Designing a minibinder against the TubC N-terminal docking domain-containing protein from Azotobacter

Target sequence: MNAFEIIRRAKDEGVTLTPKGNRLHLEAKHLPPPDLLAELKAHKALVIEILNAAKDHPRRNAWTVSMPGYRFTLIGPFMSRNQALAIARWRWGDADIVD

Starting binder: GSARKIEVRIHFDLDDDVNLIAEVYQFLEELLRKYAKDVEVTLVLDSGESPEEIVEQLKEQLKGQLSDEDVEEIIEAFKEFLERELRRRR

Backbone model:
């Protein structure tokens, strides 16, 4: 199971994952499946890396797109800043995402 | 009287034995149900804590929710459980 699939499964099982430096903070109100815990343990460093990347660019369903001379709101599915930027630049080559 | 709901947070290191984590969670949930109808045990895996540290943190969390007598009874049972399980896994 790759690290993206492990993170998705954790969410489906009601497990909250938060990176804290080199440690992975895990909160669960029900015992997670032991094989999920084993996968998180085996891939801890990569899981932390992925979560830190997402943390820098929180998901939103609305992003402000800036172009020379104007700006507007891009409304769509929940996506990261990098995903929103890619969509905006596909349509408008000079686009940038502003917060 | 008895607390209607008991809430505790158990801190383990993710690097600990996964089967030990599972056994501790199940034992503690069952033990606490003897003192309250509604028990929430939150599993937190973010630090390496010794068995003694886990016991002390549990004791402090229960003091706000149960009588001193019930807390001591729970802690004694939990210590005996942990000592037994750690001996089995040596």
């Amino acid at each position: 199971m790759n690290a993206f699939e492990i993170i998705r499964r954790a969410k489906d099982e009601g497990v909250t994952l938060t990176p804290k430096g080199n440690r992975l903070h895990l909160e669960a109100k029900h015992l997670p499946p032991p094989d999920l815990l084993a996968e998180l343990k085996a891939h801890k460093a990569l899981v932390i890396e992925i979560l830190n990347a997402a943390k820098d660019h929180p998901r939103r369903n609305a992003w402000t797109v800036s172009m020379p001379g104007y700006r507007f709101t891009l409304i769509g599915p929940f996506m990261s800043r990098n995903q929103a930027l890619a969509i905006a630049r596909w349509r408008w080559g000079d686009a940038d995402i502003v917060d | 009287g008895s607390a209607r709901k008991i809430e505790v947070r158990i801190h383990f290191d993710l690097d600990d034995d996964v089967n030990l984590i599972a056994e501790v969670y199940q034992f503690l949930e069952e033990l606490l149900r003897k003192y309250a109808k509604d028990v929430e045990v939150t599993l937190v895996l973010d630090s390496g804590e010794s068995p003694e540290e886990i016991v002390e943190q549990l004791k402090e969390q229960l003091k706000g929710q149960l009588s001193d007598e019930d807390v001591e009874e729970i802690i004694e049972a939990f210590k005996e459980f942990l000592e037994r399980e750690l001996r089995r896994r040596r």

All structures and binding outcomes here are computed predictions, and none comes from a laboratory measurement.

1. Q: Pick the right word for the L45V variant's predicted binding: stronger or weaker than the starting binder's?

A: Much stronger, and it becomes the current lead. Like leucine, valine in the binder's second strand touches target L26 and shares a backbone hydrogen bond with it. Elsewhere, binder V18 reaches target A38 and binder D46 gains a salt bridge to target R23, while binder D15 loses one to target K44. Compact, β-branched valine favors strands and may seat this one better.

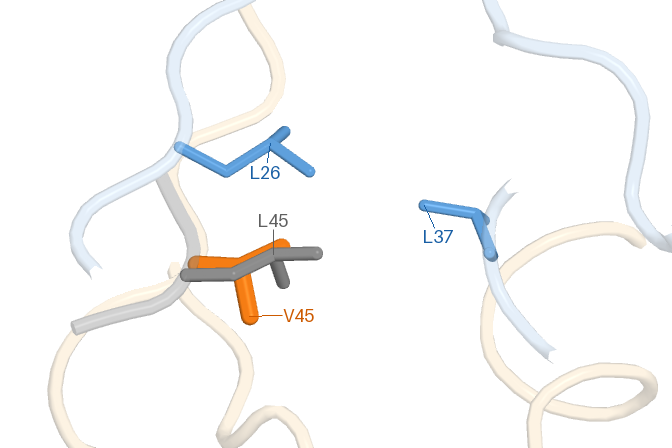
L45V beside target L26 and L37, with the old side chain gray, the new one orange and target residues blue. Each close-up shows one of several predicted models, with close polar atoms joined by dashes; the text follows the consensus of the predictions, so the two can differ.

2. Q: Does R9L+L43F reduce predicted binding to the target?

A: Yes, sharply, and no reliable bound arrangement emerges. In the current lead, binder R9 forms a salt bridge with target E27, while binder L43 rests against target L26 and P32 and hydrogen-bonds to A28 through the backbone. Leucine cannot replace the charge, and phenylalanine may crowd the strand. Either could be responsible.

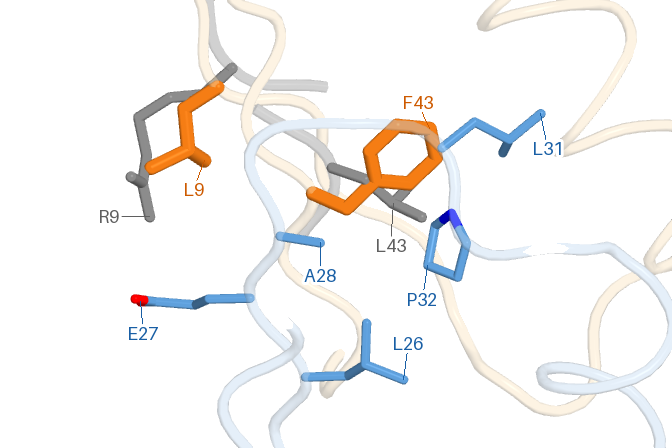
R9L+L43F with target L26, E27, A28, L31 and P32.

3. Q: Does L14I+Q26D undermine what the current lead is predicted to do well?

A: Yes, severely. Isoleucine in the binder's loop keeps leucine's contacts with target K41 and K44. In the binder's first helix, Q26 lies against target L31, which the shorter aspartate only grazes. Putting a charge beside that leucine may be costly, but so may the altered shape at position 14.

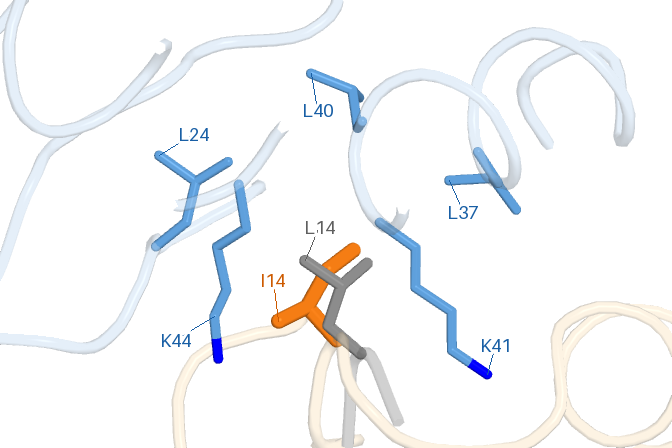
L14I near target L24, L37, L40, K41 and K44.

4. Q: Is the D46E variant's predicted binding stronger or weaker?

A: Much weaker, and the model cannot settle on a placement. Binder D46, just past the second strand, makes a salt bridge with target R23 and both touches and hydrogen-bonds to target H25. Glutamate has the same charge and one more methylene, so these interactions probably depend on exact reach.

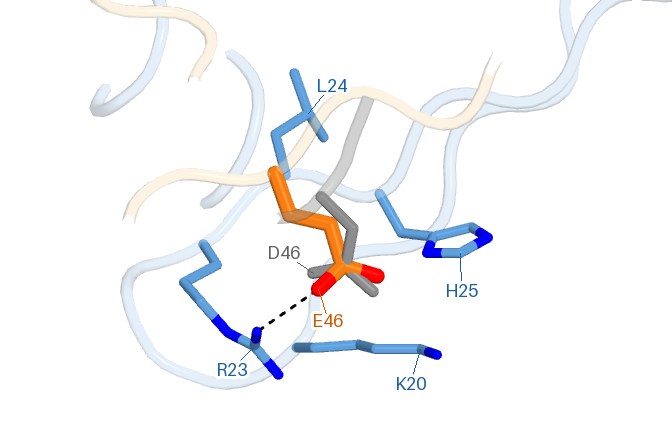
D46E among target K20, R23, L24 and H25.

5. Q: Does E40S+V45T reduce modelled binding?

A: Yes, it reduces it. Binder E40 lies along target K29 and pairs with its charge, whereas serine makes no lasting contact. Binder T45 keeps valine's interactions with target L26 and adds hydrogen bonds involving the backbone at target H25 and L26. Among other shifts, binder D46 loses its bridge to target R23 and binder D15 regains target K44. The added hydrogen bonds apparently fail to cover the losses.

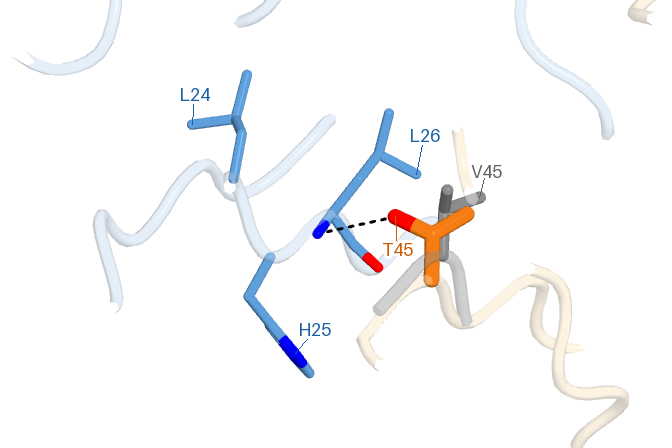
V45T alongside target L24, H25 and L26.

6. Q: Does E40S alone undermine the current lead's predicted hold on the target?

A: Yes, badly. Serine again gives up the contact and salt bridge with target K29, and new contacts from binder D15 to target K44 and binder S47 to target R23 do not compensate. The loss exceeds that in trial 5, suggesting that V45T softened the damage there.

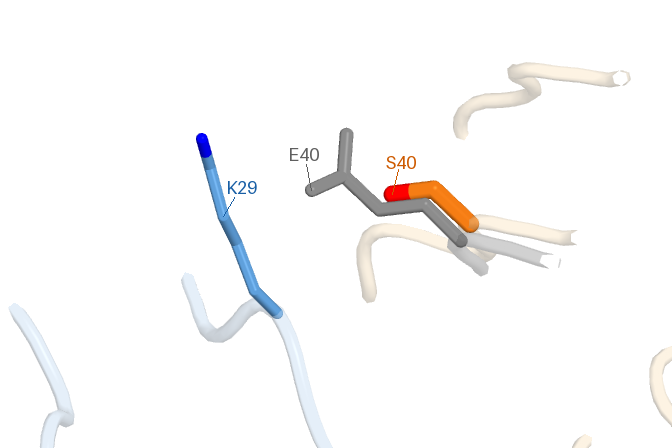
E40S next to target K29.

7. Q: Which word fits the predicted binding of Y25T+V45L: stronger or weaker?

A: Weaker by a wide margin, with no dependable pose. Binder Y25, in the first helix, covers target H30 and L31, a surface threonine is probably too small to span. V45L also reverses the favorable substitution beside target L26 from trial 1, so the tyrosine's loss cannot take all the blame.

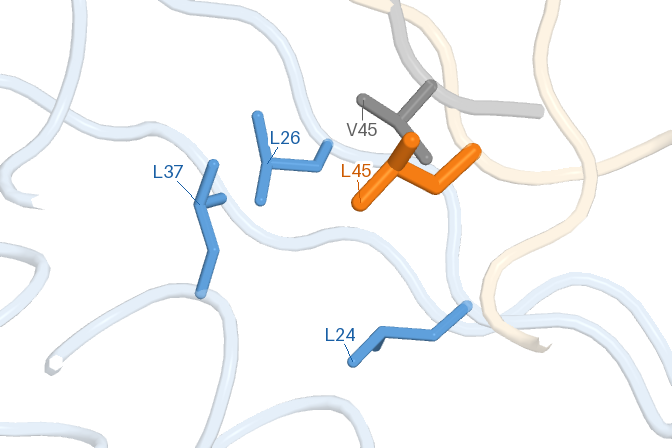
V45L near target L24, L26 and L37.

8. Q: Does E40A reduce the expected binding?

A: Yes, though less than E40S does. Alanine also loses hold of target K29, and binder D46 drops its bridge to target R23 while binder D15 gains one to target K44. Both small, neutral replacements suffer, which suggests that the target's lysine favors a long, acidic partner.

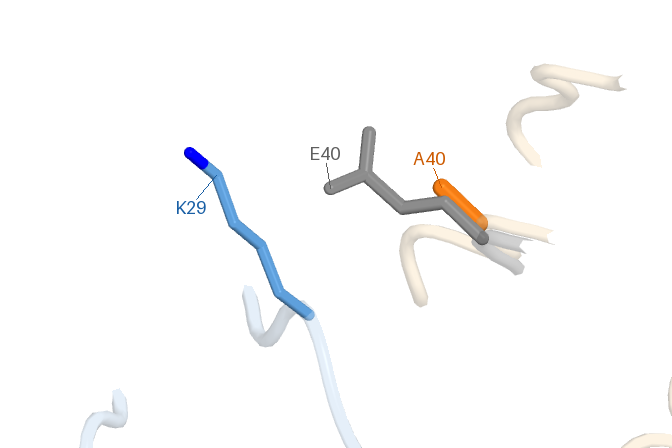
E40A next to target K29.

9. Q: Does V18A+Y25M undermine what the current lead achieves in the predictions?

A: Yes, heavily, and the binder's position becomes uncertain. Binder V18 nestles against target P34, L37 and A38, and binder Y25 against target H30 and L31. Alanine removes nonpolar bulk, and methionine trades a flat ring for a flexible chain. Both could loosen the first helix, but their effects cannot be separated.

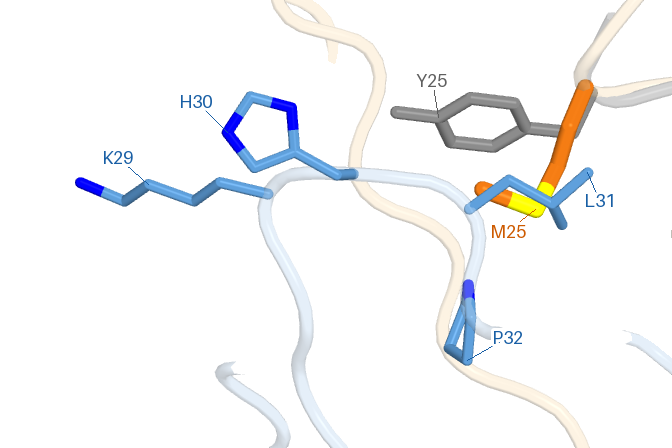
Y25M, with the variant overlaid on the earlier design's pose, near target K29, H30, L31 and P32.

10. Q: Stronger or weaker: how does D15W+L43M bind in the model?

A: Far weaker, without a trustworthy complex. Binder D15 has a backbone-mediated hydrogen bond to target K41, and binder L43 meets target L26, A28 and P32. Tryptophan could distort the loop, or methionine could fit the strand's niche less well than leucine.

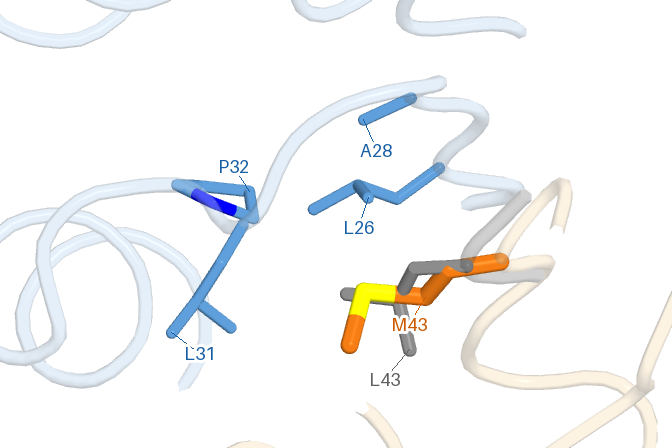
L43M among target L26, A28, L31 and P32.

11. Q: Does L14M+S47E reduce predicted binding?

A: No, it increases it, and this variant becomes the current lead. Binder L14 touches target K41 and K44, whereas methionine contacts target L24. In the loop after the second strand, binder S47 only brushes target R23, but glutamate lies against it and forms a salt bridge with target K44. An acid plausibly suits this basic patch, although neither substitution is tested alone.

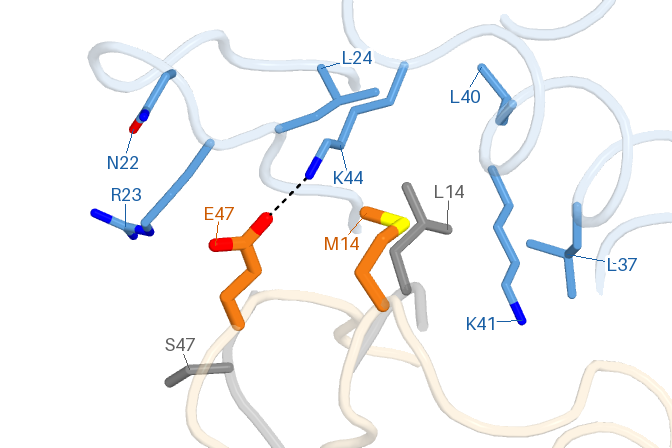
L14M+S47E with target R23, L24, L37, L40, K41 and K44.

12. Q: Does V45Y undermine the current lead's modelled fit to the target?

A: Yes, drastically, leaving no credible docking. Binder V45 sits against target L26, exactly where the two backbones pair. A large aromatic ring probably cannot fit without pushing the strands apart.

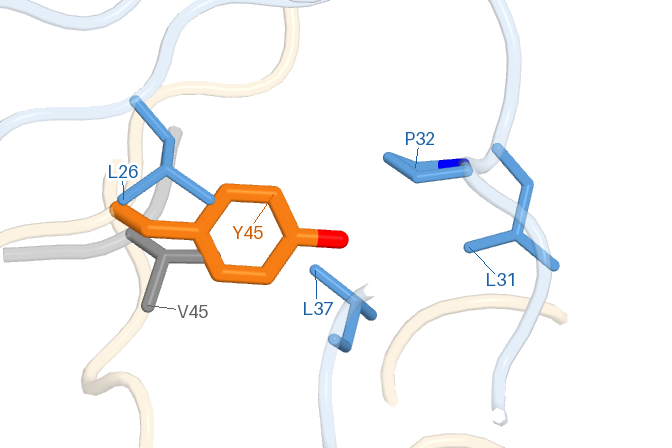
V45Y near target L26, L31, P32 and L37.

13. Q: Pick the word for the V44I variant's predicted binding: stronger or weaker?

A: Neither; it is about equal, so the current lead stays. Isoleucine touches target E27 as valine does. Binder T42 also picks up that residue, and binder E47 switches its salt bridge from target K44 to R23. Both side chains are β-branched and suit a strand, which may explain the tolerance.

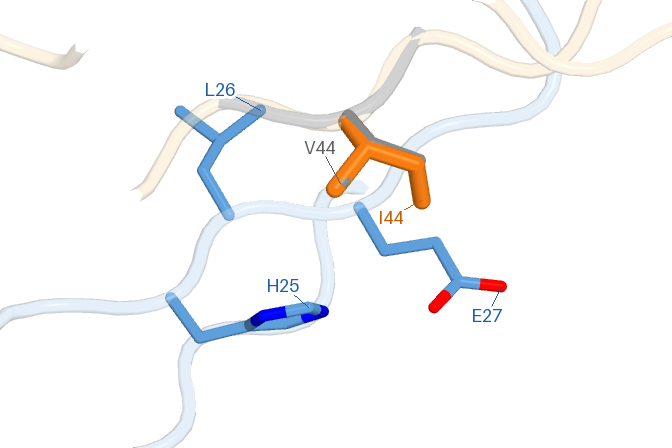
V44I beside target H25, L26 and E27.

14. Q: Does E53D reduce computed binding?

A: No, binding holds, and the current lead is unchanged. Position 53, in the binder's second helix, makes no persistent target contact with either acid. Compare D46E, where the same difference of one methylene is very costly at the interface.

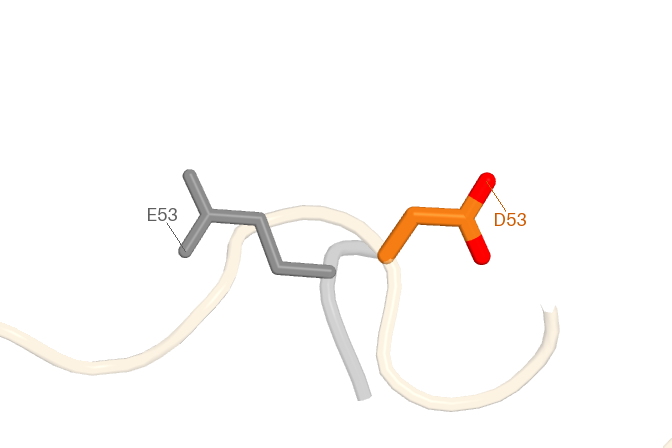
E53D, with no target residue close enough to draw.

15. Q: Does V45K undermine what the current lead is expected to do well?

A: Yes, greatly, and the model finds no convincing way to seat the binder. Lysine puts a long, charged chain where valine meets nonpolar target L26, on a face already rich in basic residues. With the leucine and tyrosine results, this points to a preference for a short, β-branched side chain.

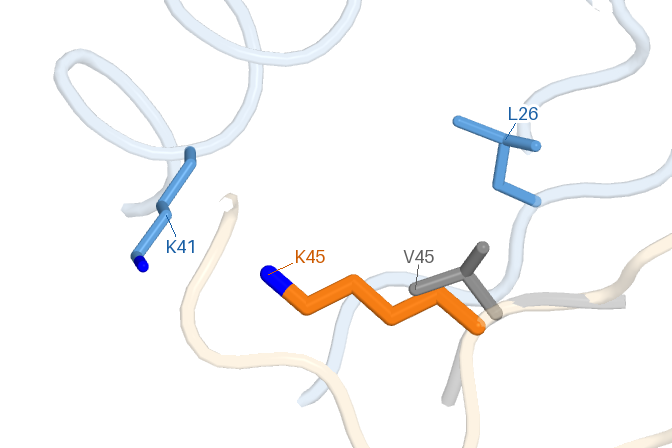
V45K, with the variant overlaid on the earlier design's pose, near target L26 and K41.

16. Q: Is predicted binding stronger or weaker with A22F+D46Y?

A: Much weaker, with the pose left unresolved. Binder A22 touches target L31 from the first helix, where phenylalanine may be too bulky. Tyrosine removes the carboxylate with which binder D46 engages target R23 and H25. Trial 4 makes position 46 a likely culprit without clearing position 22.

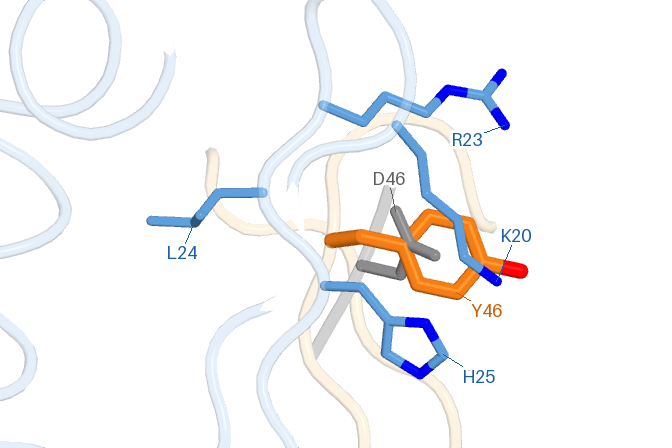
D46Y among target K20, R23, L24 and H25.

17. Q: Does M14W+V44I reduce modelled binding to the target?

A: No, it increases it, and the variant becomes the current lead. Binder M14 touches only target L24. Tryptophan reaches target L24, L26, L40, K41 and K44, with hydrogen bonds to the L24 backbone and to K41. Binder I44 adds target H25 to its E27 contact, while binder E47 loses its bridge to target K44. Since V44I alone is neutral, tryptophan probably drives the gain, its broad ring filling a pocket of leucines and lysine stems.

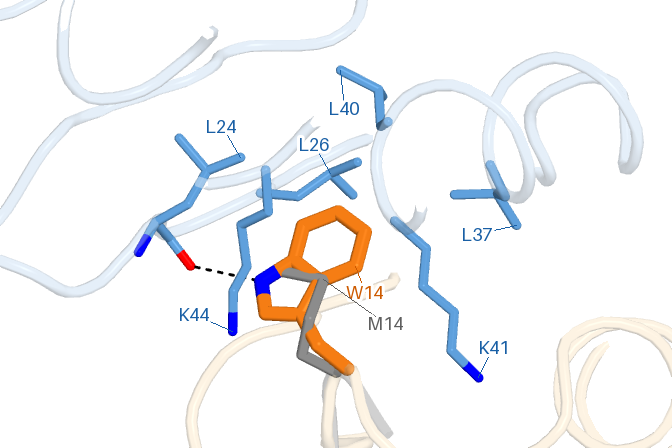
M14W among target L24, L26, L37, L40, K41 and K44.

18. Q: Does D17E+A22V undermine the current lead's predicted performance?

A: No, it keeps pace, but is not carried forward. Either acid at binder loop position 17 only skims target K41. Valine at 22 keeps alanine's contact with target L31 and adds P34, and binder L43 reaches target L37. There seems to be room for modest growth here, although the extra contacts bring no clear benefit.

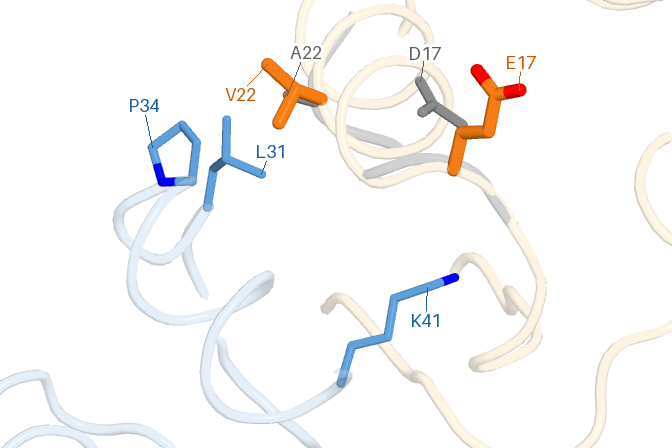
D17E+A22V near target L31, P34 and K41.

19. Q: Which word suits the K34R+E53D variant's predicted binding: stronger or weaker?

A: Neither; it is about level, and the current lead stands. These positions in the binder's first and second helices keep their charges and have no sustained target contact before or after. Binder E47 recovers its bridge to target K44, which evidently counts for little here.

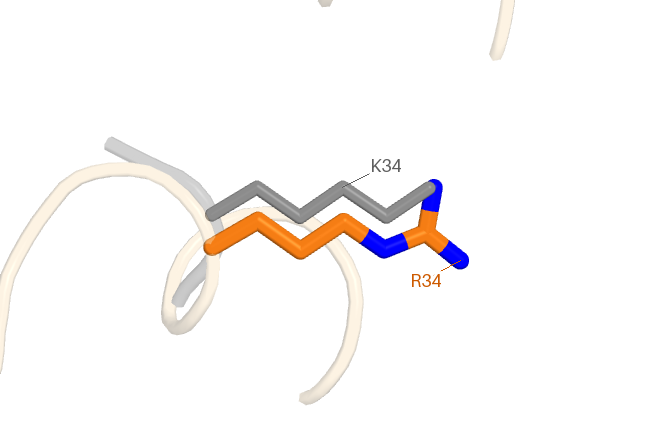
K34R, with no target residue near enough to draw.

The best design overall comes from trial 17. It carries L14W+V44I+L45V+S47E relative to the starting binder and is predicted to bind much more strongly, with a confidently modelled interface.

Final binder: GSARKIEVRIHFDWDDDVNLIAEVYQFLEELLRKYAKDVEVTLIVDEGESPEEIVEQLKEQLKGQLSDEDVEEIIEAFKEFLERELRRRR

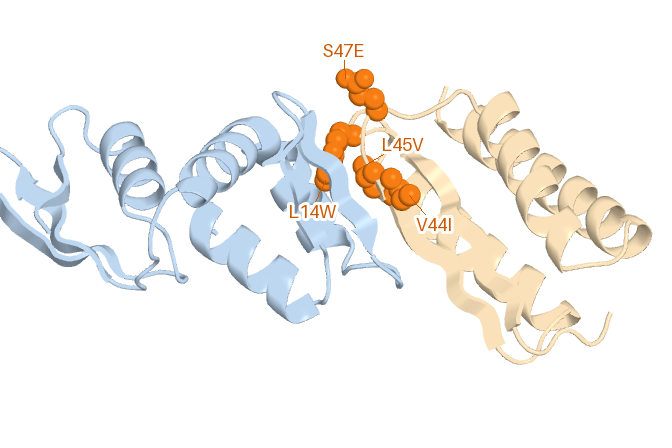
The final complex, with the target pale blue, the binder pale orange and side chains that differ from the start shown as orange spheres.

What does this target want from a binder? The predictions favor a strand that pairs with the target's backbone at L26 and A28, through binder positions 45 and 43. Valine is preferred at 45, and either valine or isoleucine serves at 44. In the neighboring loop, they favor tryptophan at binder position 14, filling the pocket of target L24, L26, L40, K41 and K44.

They also favor acids facing the target's basic residues: binder E40 by target K29, and specifically aspartate at binder position 46 by target R23 and H25. Binder E47 may help, though it arrives as part of a pair. Binder V18, Y25 and Q26 cover the target's surface from H30 to A38, binder L43 rests on target L26 and P32, and binder R9 pairs with target E27. These seem worth keeping, but each is only changed alongside another substitution. Binder position 22 accepts alanine or valine.

The predictions argue against longer, bulkier or positively charged side chains at binder position 45, small neutral ones at 40, and even a slightly longer acid at 46. Conservative substitutions away from the interface, at 34 and 53, make little predicted difference.